The target was a phosphoribosyltransferase from Pseudomonas, possibly a single domain of the protein.

Target sequence: MNAFDDRRHAGKALAEALRERPMHEPLLLALPRGGVPVAYEISLALQYPLELMLVRKIGAPGHEEYAVGAVVEGDPPRWVKDEDLLRQLRLAPDWFERRLAEQLREIERRRARYGGQQPLASRRGRDLILVDDGLATGNSVRAALQALREDDPRRIILAVPVGPPATVEKLRPLVDELVCLLTPEDFHSVGHYYRDFHQLDDQEVVDLLRPSRTPSGA

Starting minibinder: MSKKEKKKKILKKILKKIVKAQKKAFKIINIIEEIIKKLKKLSESGLLSKEEEEKVFDIRGKLIYAAMMVEGIYKTLYKIDEEVYRLMK

Folding the sequences together gives this model.
């Protein structure tokens, strides 16, 4: 298989790859927006609870693609900061704290778009399955994985339909398991591996997360 | 060959070159990160004078700057790849 029909087809394939793995209190954490239809199909097939997880990257000044940290939505929110990188960039002592506050406000704003669901399920002691529709550099995912360790889960599993081999190998040490269905050597963009990769809107995400459609994480 | 088929053939060749550039950019980032890690290990080894430690710290900073520039190139090429692909659909 060289392509998926759409994100939901990819989610069904991931569910089959996950089906044989024993899990302890699994919780699917979907990265918006593309991860939601993928995780939704896993939730339906395996009857695992599903939550949206907002992640915000904190980029270097003038080079926003280069991550110095990240913030993961939670109760409480979790974040990581690359202390060595911050020293190398010679940033003002309060620079990171200001950026962190900005990203926390953005998480609140984005959560409101999706119906403001709180409280979120506890992650402590659970098998967390982080889901997205694909990997490119993996920098945002890498930061999110590091921050999730602060919630003291039992295991962290990364499940994605497609990603470059180099990114998969870079991320493998950060997780207890990594499931990636396609690892094309000449990786283009994620959308190349989907016949239908339309831009999801917020309403589509809200519709898939409605409690009547998926098991609750609580 | 129809106009649509000719266009698609040309765009596929363009995408192939963009992917080649993306792979090279990604490889450069990984090499720079490896160099930075080795220099960090050298700084922690106890083999350097204080003057040499300061020089290695500055070299690592310059390498980080280079990595930032290449990351930007990679992300731009990624977006261009998406846009060119949409022209094929």
């Amino acid at each position: 298989m060289n392509a998926f029909d759409d994100r939901r087809h990819a989610g069904k394939a991931l569910a089959e790859a996950l089906r044989e793995r024993p899990m302890h209190e699994p919780l699917l954490l979907a990265l918006p927006r593309g991860g939601v239809p993928v995780a939704y199909e896993i939730s339906l097939a395996l009857q695992y609870p599903l939550e949206l997880m907002l992640v915000r990257k904190i980029g270097a000044p003038g080079h926003e693609e280069y991550a110095v940290g990240a913030v993961v939505e939670g109760d409480p929110p979790r974040w990581v900061k690359d202390e060595d990188l911050l020293r190398q960039l010679r940033l003002a002592p309060d620079w990171f704290e200001r950026r962190l506050a900005e990203q926390l406000r953005e998480i609140e704003r984005r959560r409101a778009r999706y119906g403001g669901q709180q409280p979120l399920a506890s992650r402590r002691g659970r098998d967390l399955i982080l889901v997205d529709d694909g990997l490119a550099t993996g920098n945002s995912v890498r930061a999110a994985l590091q921050a999730l360790r602060e919630d003291d889960p039992r295991r962290i599993i990364l499940a994605v339909p497609v990603g470059p081999p180099a990114t998969v190998e870079k991320l493998r040490p950060l997780v207890d398991e990594l499931v990636c269905l396609l690892t094309p050597e000449d990786f283009h963009s994620v959308g190349h591996y989907y016949r239908d990769f339309h831009q999801l809107d917020d309403q589509e995400v809200v519709d898939l997360l409605r409690p009547s459609r998926t098991p609750s994480g609580a | 060959m129809s106009k649509k088929e000719k266009k698609k053939k040309i765009l596929k060749k363009i995408l192939k070159k963009i992917v080649k550039a993306q792979k090279k950019a990604f490889k450069i980032i990984n090499i720079i990160e490896e160099i930075i890690k080795k220099l960090k290990k050298l700084s922690e080894s106890g083999l350097l004078s204080k003057e040499e430690e300061e020089k290695v710290f500055d070299i690592r900073g310059k390498l980080i700057y280079a990595a930032m520039m290449v990351e930007g190139i990679y992300k731009t090429l990624y977006k261009i790849d998406e846009e060119v692909y949409r022209l094929m659909k």

The site combined helices, strands and loops, including target H63 to Y66, D84 to R90 and E185 to H192, and two binder helices lay against it. Every structure and every gain, loss or tie described here was computed rather than measured. Each round mutated the binder and was compared with the incumbent, the best design so far.

Round 1 tested A67G/M68Q. A67 had rested on target Y66, and M68 on target H63, Y66 and L89. The variant greatly underperformed in silico, yielding no reliable binding mode. Glycine can destabilize a helix and glutamine puts a polar group in a hydrophobic contact, so either could have been responsible.

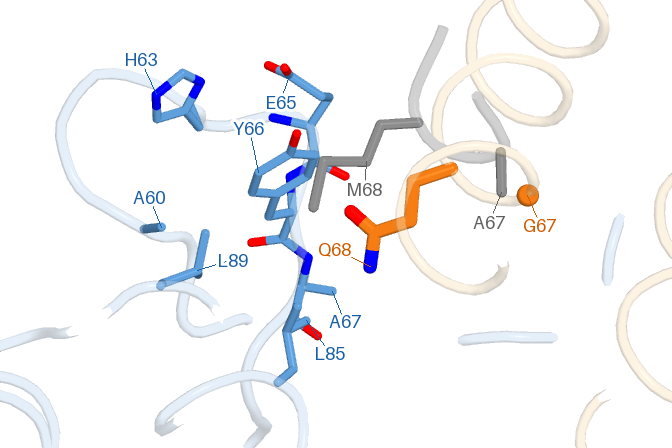
A67G/M68Q near target H63, Y66 and L89, with old side chains in gray, new ones in orange and target residues in blue. Only one of the repeated predictions is pictured each time, with dashes for its possible hydrogen bonds; the description keeps to bonds found in a majority of the models.

Round 2 introduced N30D/E71L/E82L. N30 had grazed target A166 and K170, E71 had touched target Y66 and hydrogen-bonded to N139, and E82 had met target S189. The set was predicted to be harmless but was not kept. D30 formed a salt bridge with K170, perhaps offsetting the lost N139 bond, while L71 lay against target E65 and Y66.

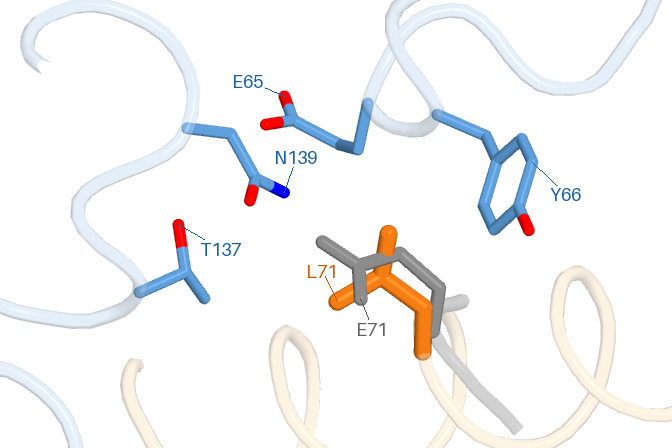
E71L beside target E65, Y66 and N139.

In round 3, I64V/D81F/E82N altered the I64 contact with target L85 and Q88, the hydrogen bonds from D81 to target H188, S189 and H192, and the E82 contact with S189. It came out far behind in the prediction, without a dependable placement. Phenylalanine cannot make aspartate's hydrogen bonds, a plausible cause, although the shorter valine may also have mattered.

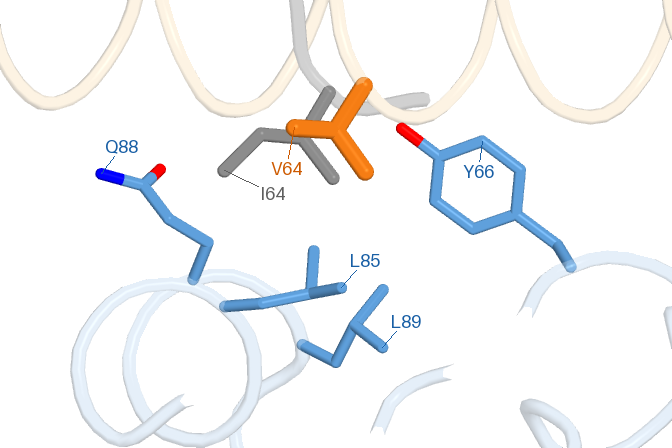
I64V beside target Y66, L85 and Q88.

Round 4 tried V19Y/F57L/M68I. V19 had sat against target D186 and H188, F57 against target R87 and Q88, and M68 against target H63, Y66 and L89. The modelled interface deteriorated sharply, leaving the binder's position uncertain. All three replacements could still offer nonpolar contact, suggesting that size and shape mattered too.

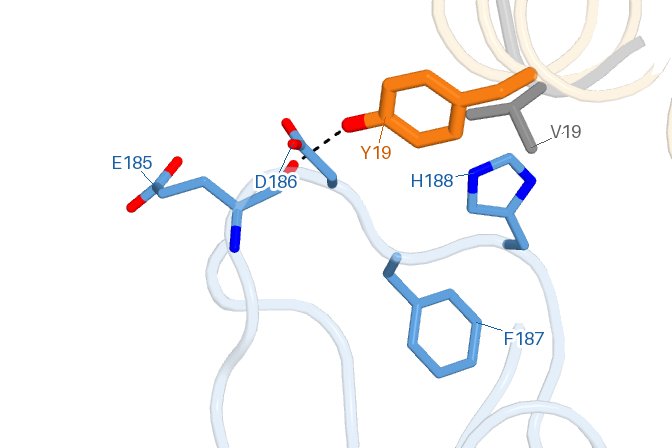
V19Y beside target D186 and H188.

Round 5 combined A21L/A67N/M69Y. A21 had no consistent target partner, A67 touched target Y66, and M69 touched target H63. The variant outperformed the start in silico and became the incumbent. L21 stayed clear of the target, N67 only brushed Y66, and Y69 lay against H63, possibly benefiting from ring-to-ring contact. Binder Y78 also shifted toward target T137 and F187, losing its hydrogen bond to the V190 backbone. No single mutation could be credited.

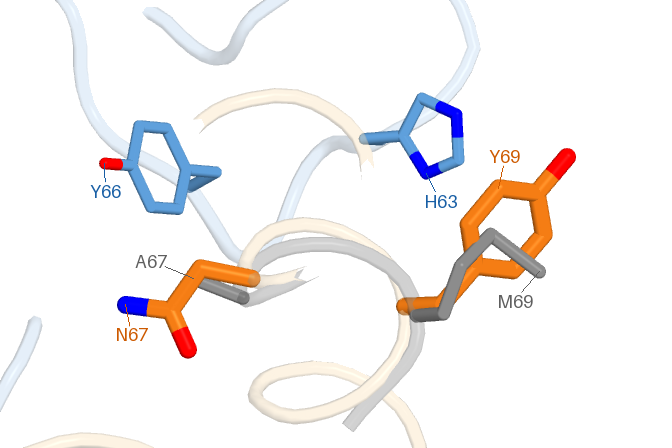
M69Y and A67N beside target H63 and Y66.

Round 6 examined F26N/I64H/E82R. F26 had covered target A166 and K170, I64 had nestled among target Y66, L85 and Q88, and E82 had skimmed target S189. The set was predicted to be very harmful. H64 hydrogen-bonded to Y66, but N26 made little contact, and binder N30 and E33 lost their links to K170. One new polar bond apparently could not compensate for these losses.

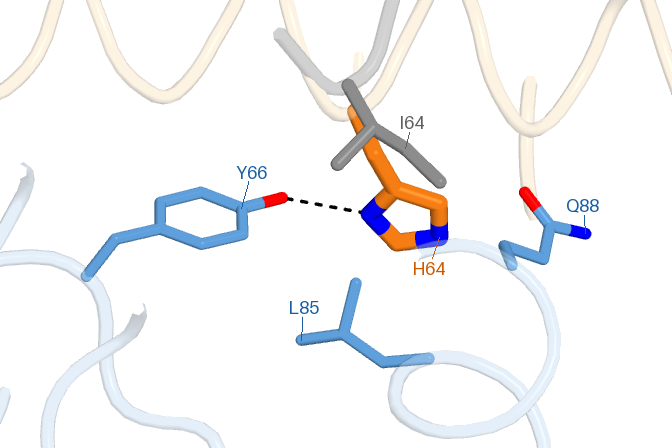
I64H among target Y66, L85 and Q88.

Round 7 applied R60H/Y74D/Y85E. R60 had formed a salt bridge with target D84 and touched Q88, while Y74 rested on target T137 and Y85 on target H192. The design fell far behind in the prediction. H60 hydrogen-bonded to Q88, and E85 to target H188 and H192, but the salt bridge vanished and D74 scarcely reached T137. Binder D81 lost its bonds to target S189 and H192, possibly disturbed by the nearby acidic E85.

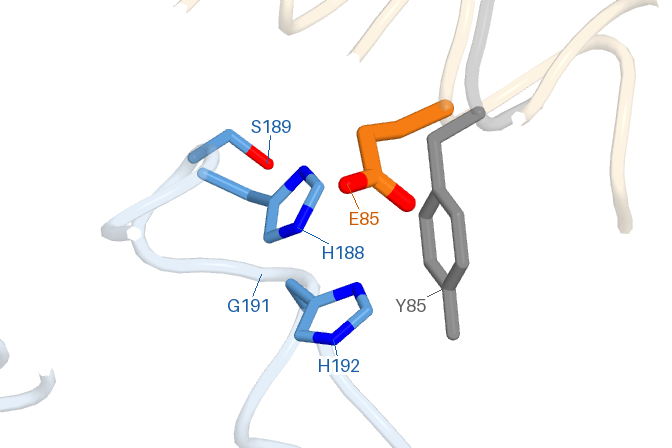
Y85E beside target H188, S189 and H192.

Round 8 paired N30D/Y78F. N30 had hydrogen-bonded to target K170, and Y78 had contacted target A136, T137, F187 and H188. The modelled interface improved, and both mutations joined the incumbent. D30 only grazed K170, F78 kept A136, T137 and F187, and binder Q22 gained a hydrogen bond to the H188 backbone. Removing the hydroxyl may have suited this largely nonpolar patch, although Y78F was never tested alone.

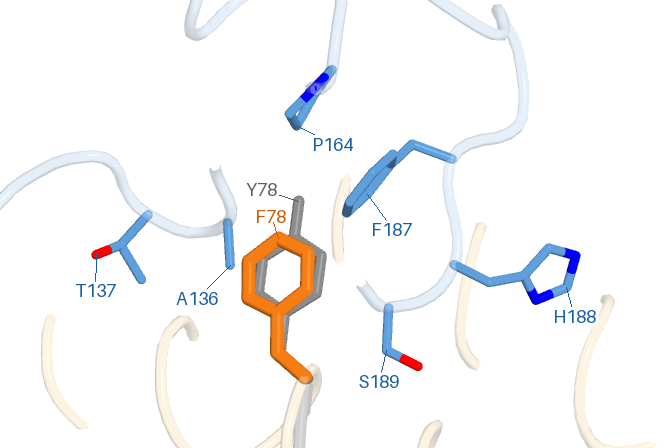
Y78F among target A136, T137, F187 and H188.

Round 9 tested K40A/R60W/F78M. K40 had touched target D84, R60 had paired with that same acid, and F78 had lain on target A136, T137 and F187. The variant underperformed heavily in silico. A40 lost contact, W60 touched D84 without a salt bridge, and M78 left A136 and T137 for target H188 and S189. Charge pairing and aromatic fit probably both suffered.

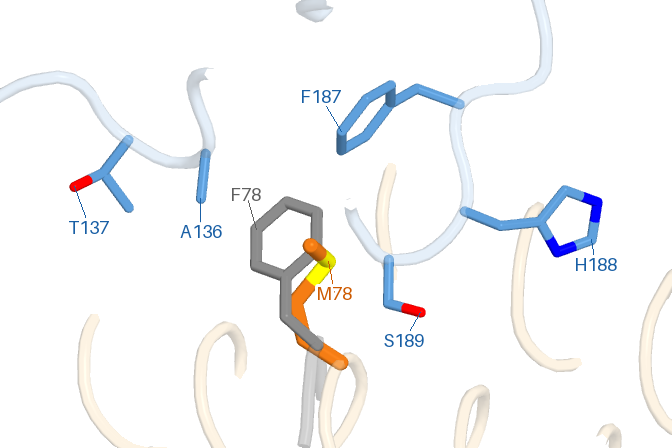
F78M near target A136, T137, F187 and H188.

In round 10, Q22L/R60E replaced the side chains bonded to the target H188 backbone and to target D84, respectively. The pair was predicted to be harmful. L22 could not donate the hydrogen bond and only brushed target F187. E60 bonded to target Q88 but brought a negative charge near D84, which a new salt bridge from binder K40 may have only partly offset.

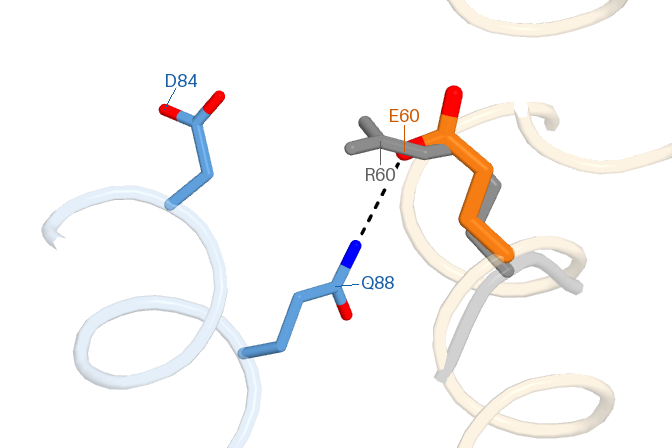
R60E beside target D84 and Q88.

Round 11 introduced G61N/E71N. The G61 backbone had hydrogen-bonded to target Q88, and E71 had touched target Y66 and bonded to N139 while lying near the like-charged E65. The prediction showed a tie, so the incumbent stayed. N61 kept its backbone bond and added one to the Q88 backbone, while N71 retained only Y66. Relief of repulsion may have balanced the lost N139 bond.

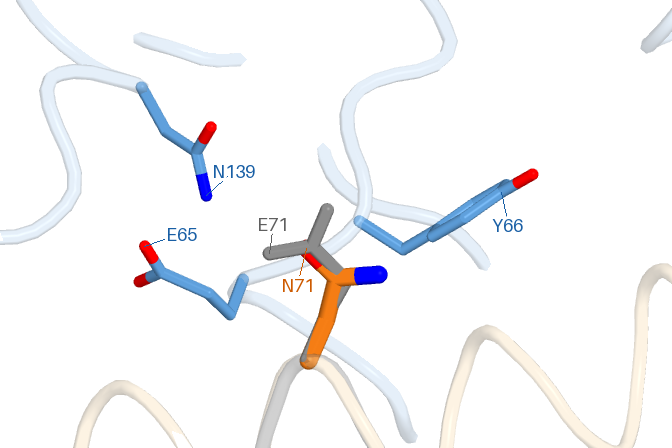
E71N beside target E65, Y66 and N139.

Round 12 tried N67A/E71M/Y85F. N67 had skimmed target Y66, E71 had contacted target E65, Y66 and N139, and Y85 had rested on target H192. The modelled interface deteriorated. A67 and M71 both met Y66, and F85 kept H192, but the N139 bond disappeared, as did the link from binder Q22 to target H188 and the contact of binder I64 with Y66. These indirect losses may have mattered, since other replacements of E71 had been tolerated.

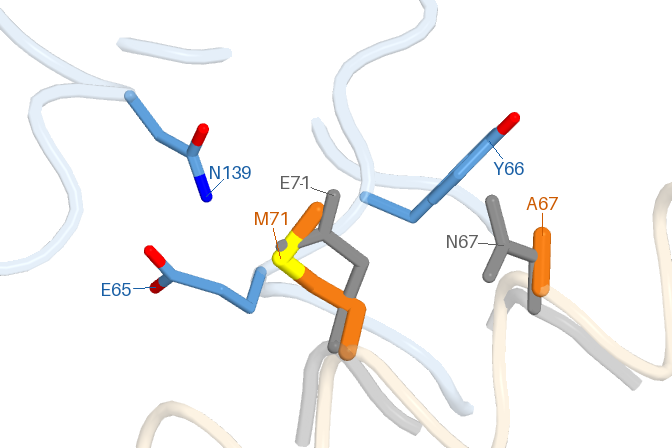
E71M and N67A beside target E65, Y66 and N139.

Round 13 combined G61N/I80V. G61 had made its backbone bond to target Q88, whereas I80 had no regular target contact. The pair was predicted to be harmless and was not adopted. N61 this time only grazed target Q88 and L89, V80 stayed off the interface, and binder R60 gained a bond to Q88. Asparagine seemed tolerated at position 61 without offering a consistent advantage.

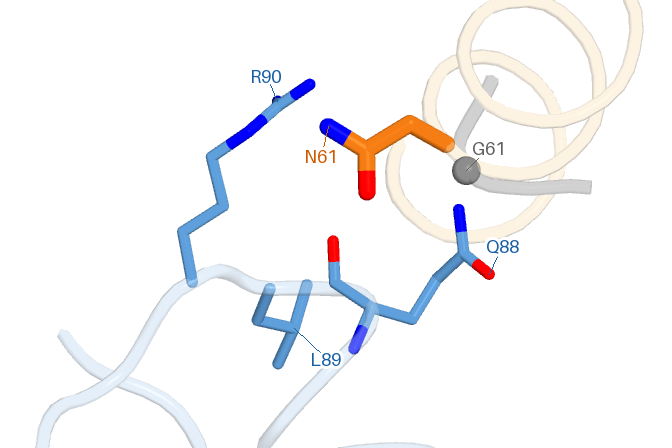
G61N beside target Q88, L89 and R90.

Round 14 examined V19T/Q22H/D58N. V19 had touched target D186 and H188, Q22 had bonded to the H188 backbone, and D58 had paired with target R90. The variant came out behind in the prediction. T19 hydrogen-bonded to H188 and H22 to the target F187 backbone, but N58 hardly reached R90. The new bonds probably did not repay the lost salt bridge and nonpolar contact.

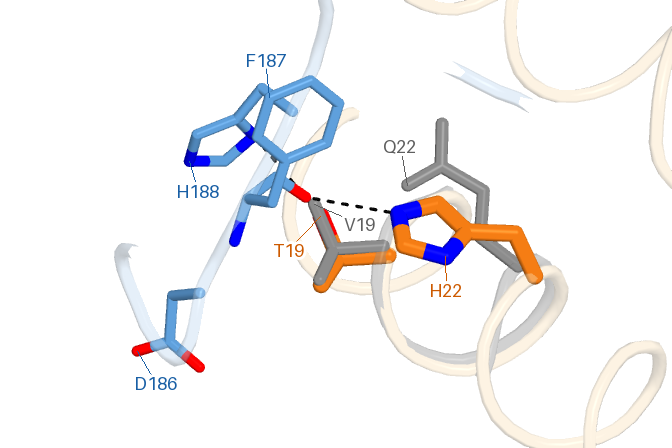
V19T and Q22H beside target D186, F187 and H188.

Round 15 applied V19I/E71K/Y85H. V19 had lain on target D186 and H188, E71 had met target E65, Y66 and N139, and Y85 had covered target H192. The design underperformed by a wide margin in silico. I19 kept its partners and H85 bonded to H192, but K71 touched only Y66, forming no salt bridge with E65. Binder Q22 and D81 lost bonds to target H188 and S189, respectively, though the contacts did not fully explain so large a drop.

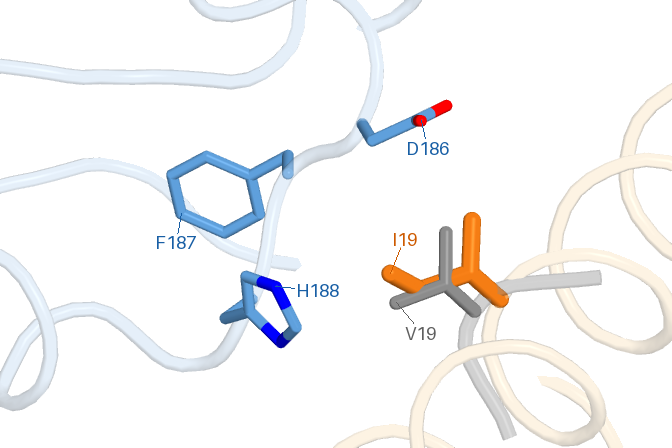
V19I beside target D186, F187 and H188.

The best design came from round 8, carried A21L/N30D/A67N/M69Y/Y78F, and far outperformed the start in silico, with a confidently modelled interface.

Final sequence: MSKKEKKKKILKKILKKIVKLQKKAFKIIDIIEEIIKKLKKLSESGLLSKEEEEKVFDIRGKLIYANMYVEGIYKTLFKIDEEVYRLMK

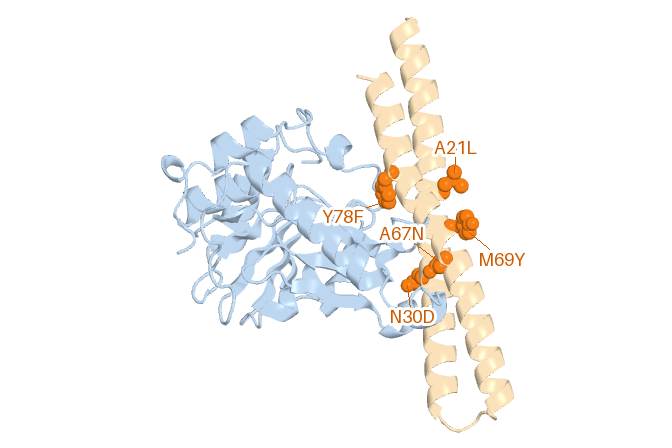
The final complex, with the target in pale blue, the binder in pale orange and side chains that differ from the start as orange spheres.

Because mutations came in groups, individual preferences remained inferences. The predictions favored well-fitted hydrophobic side chains in the binder: I64 and M68 around target Y66, L85 and L89, and a compact V19 against target D186 and H188. They favored aromatic rings too, with F26 at target A166 and K170, Y69 at target H63, Y74 and F78 around target T137, and Y85 at target H192.

The preferred polar contacts were binder R60 with target D84, binder D58 with target R90, and binder D81 with target H188, S189 and H192. The bond from binder Q22 to the H188 backbone was missing from every variant that fell behind after round 8. Binder positions 61 and 71 tolerated some change. The predictions argued against breaking the salt bridges, crowding D81 with another acid, or trading fitted hydrophobic and aromatic side chains for polar ones, even when new hydrogen bonds formed.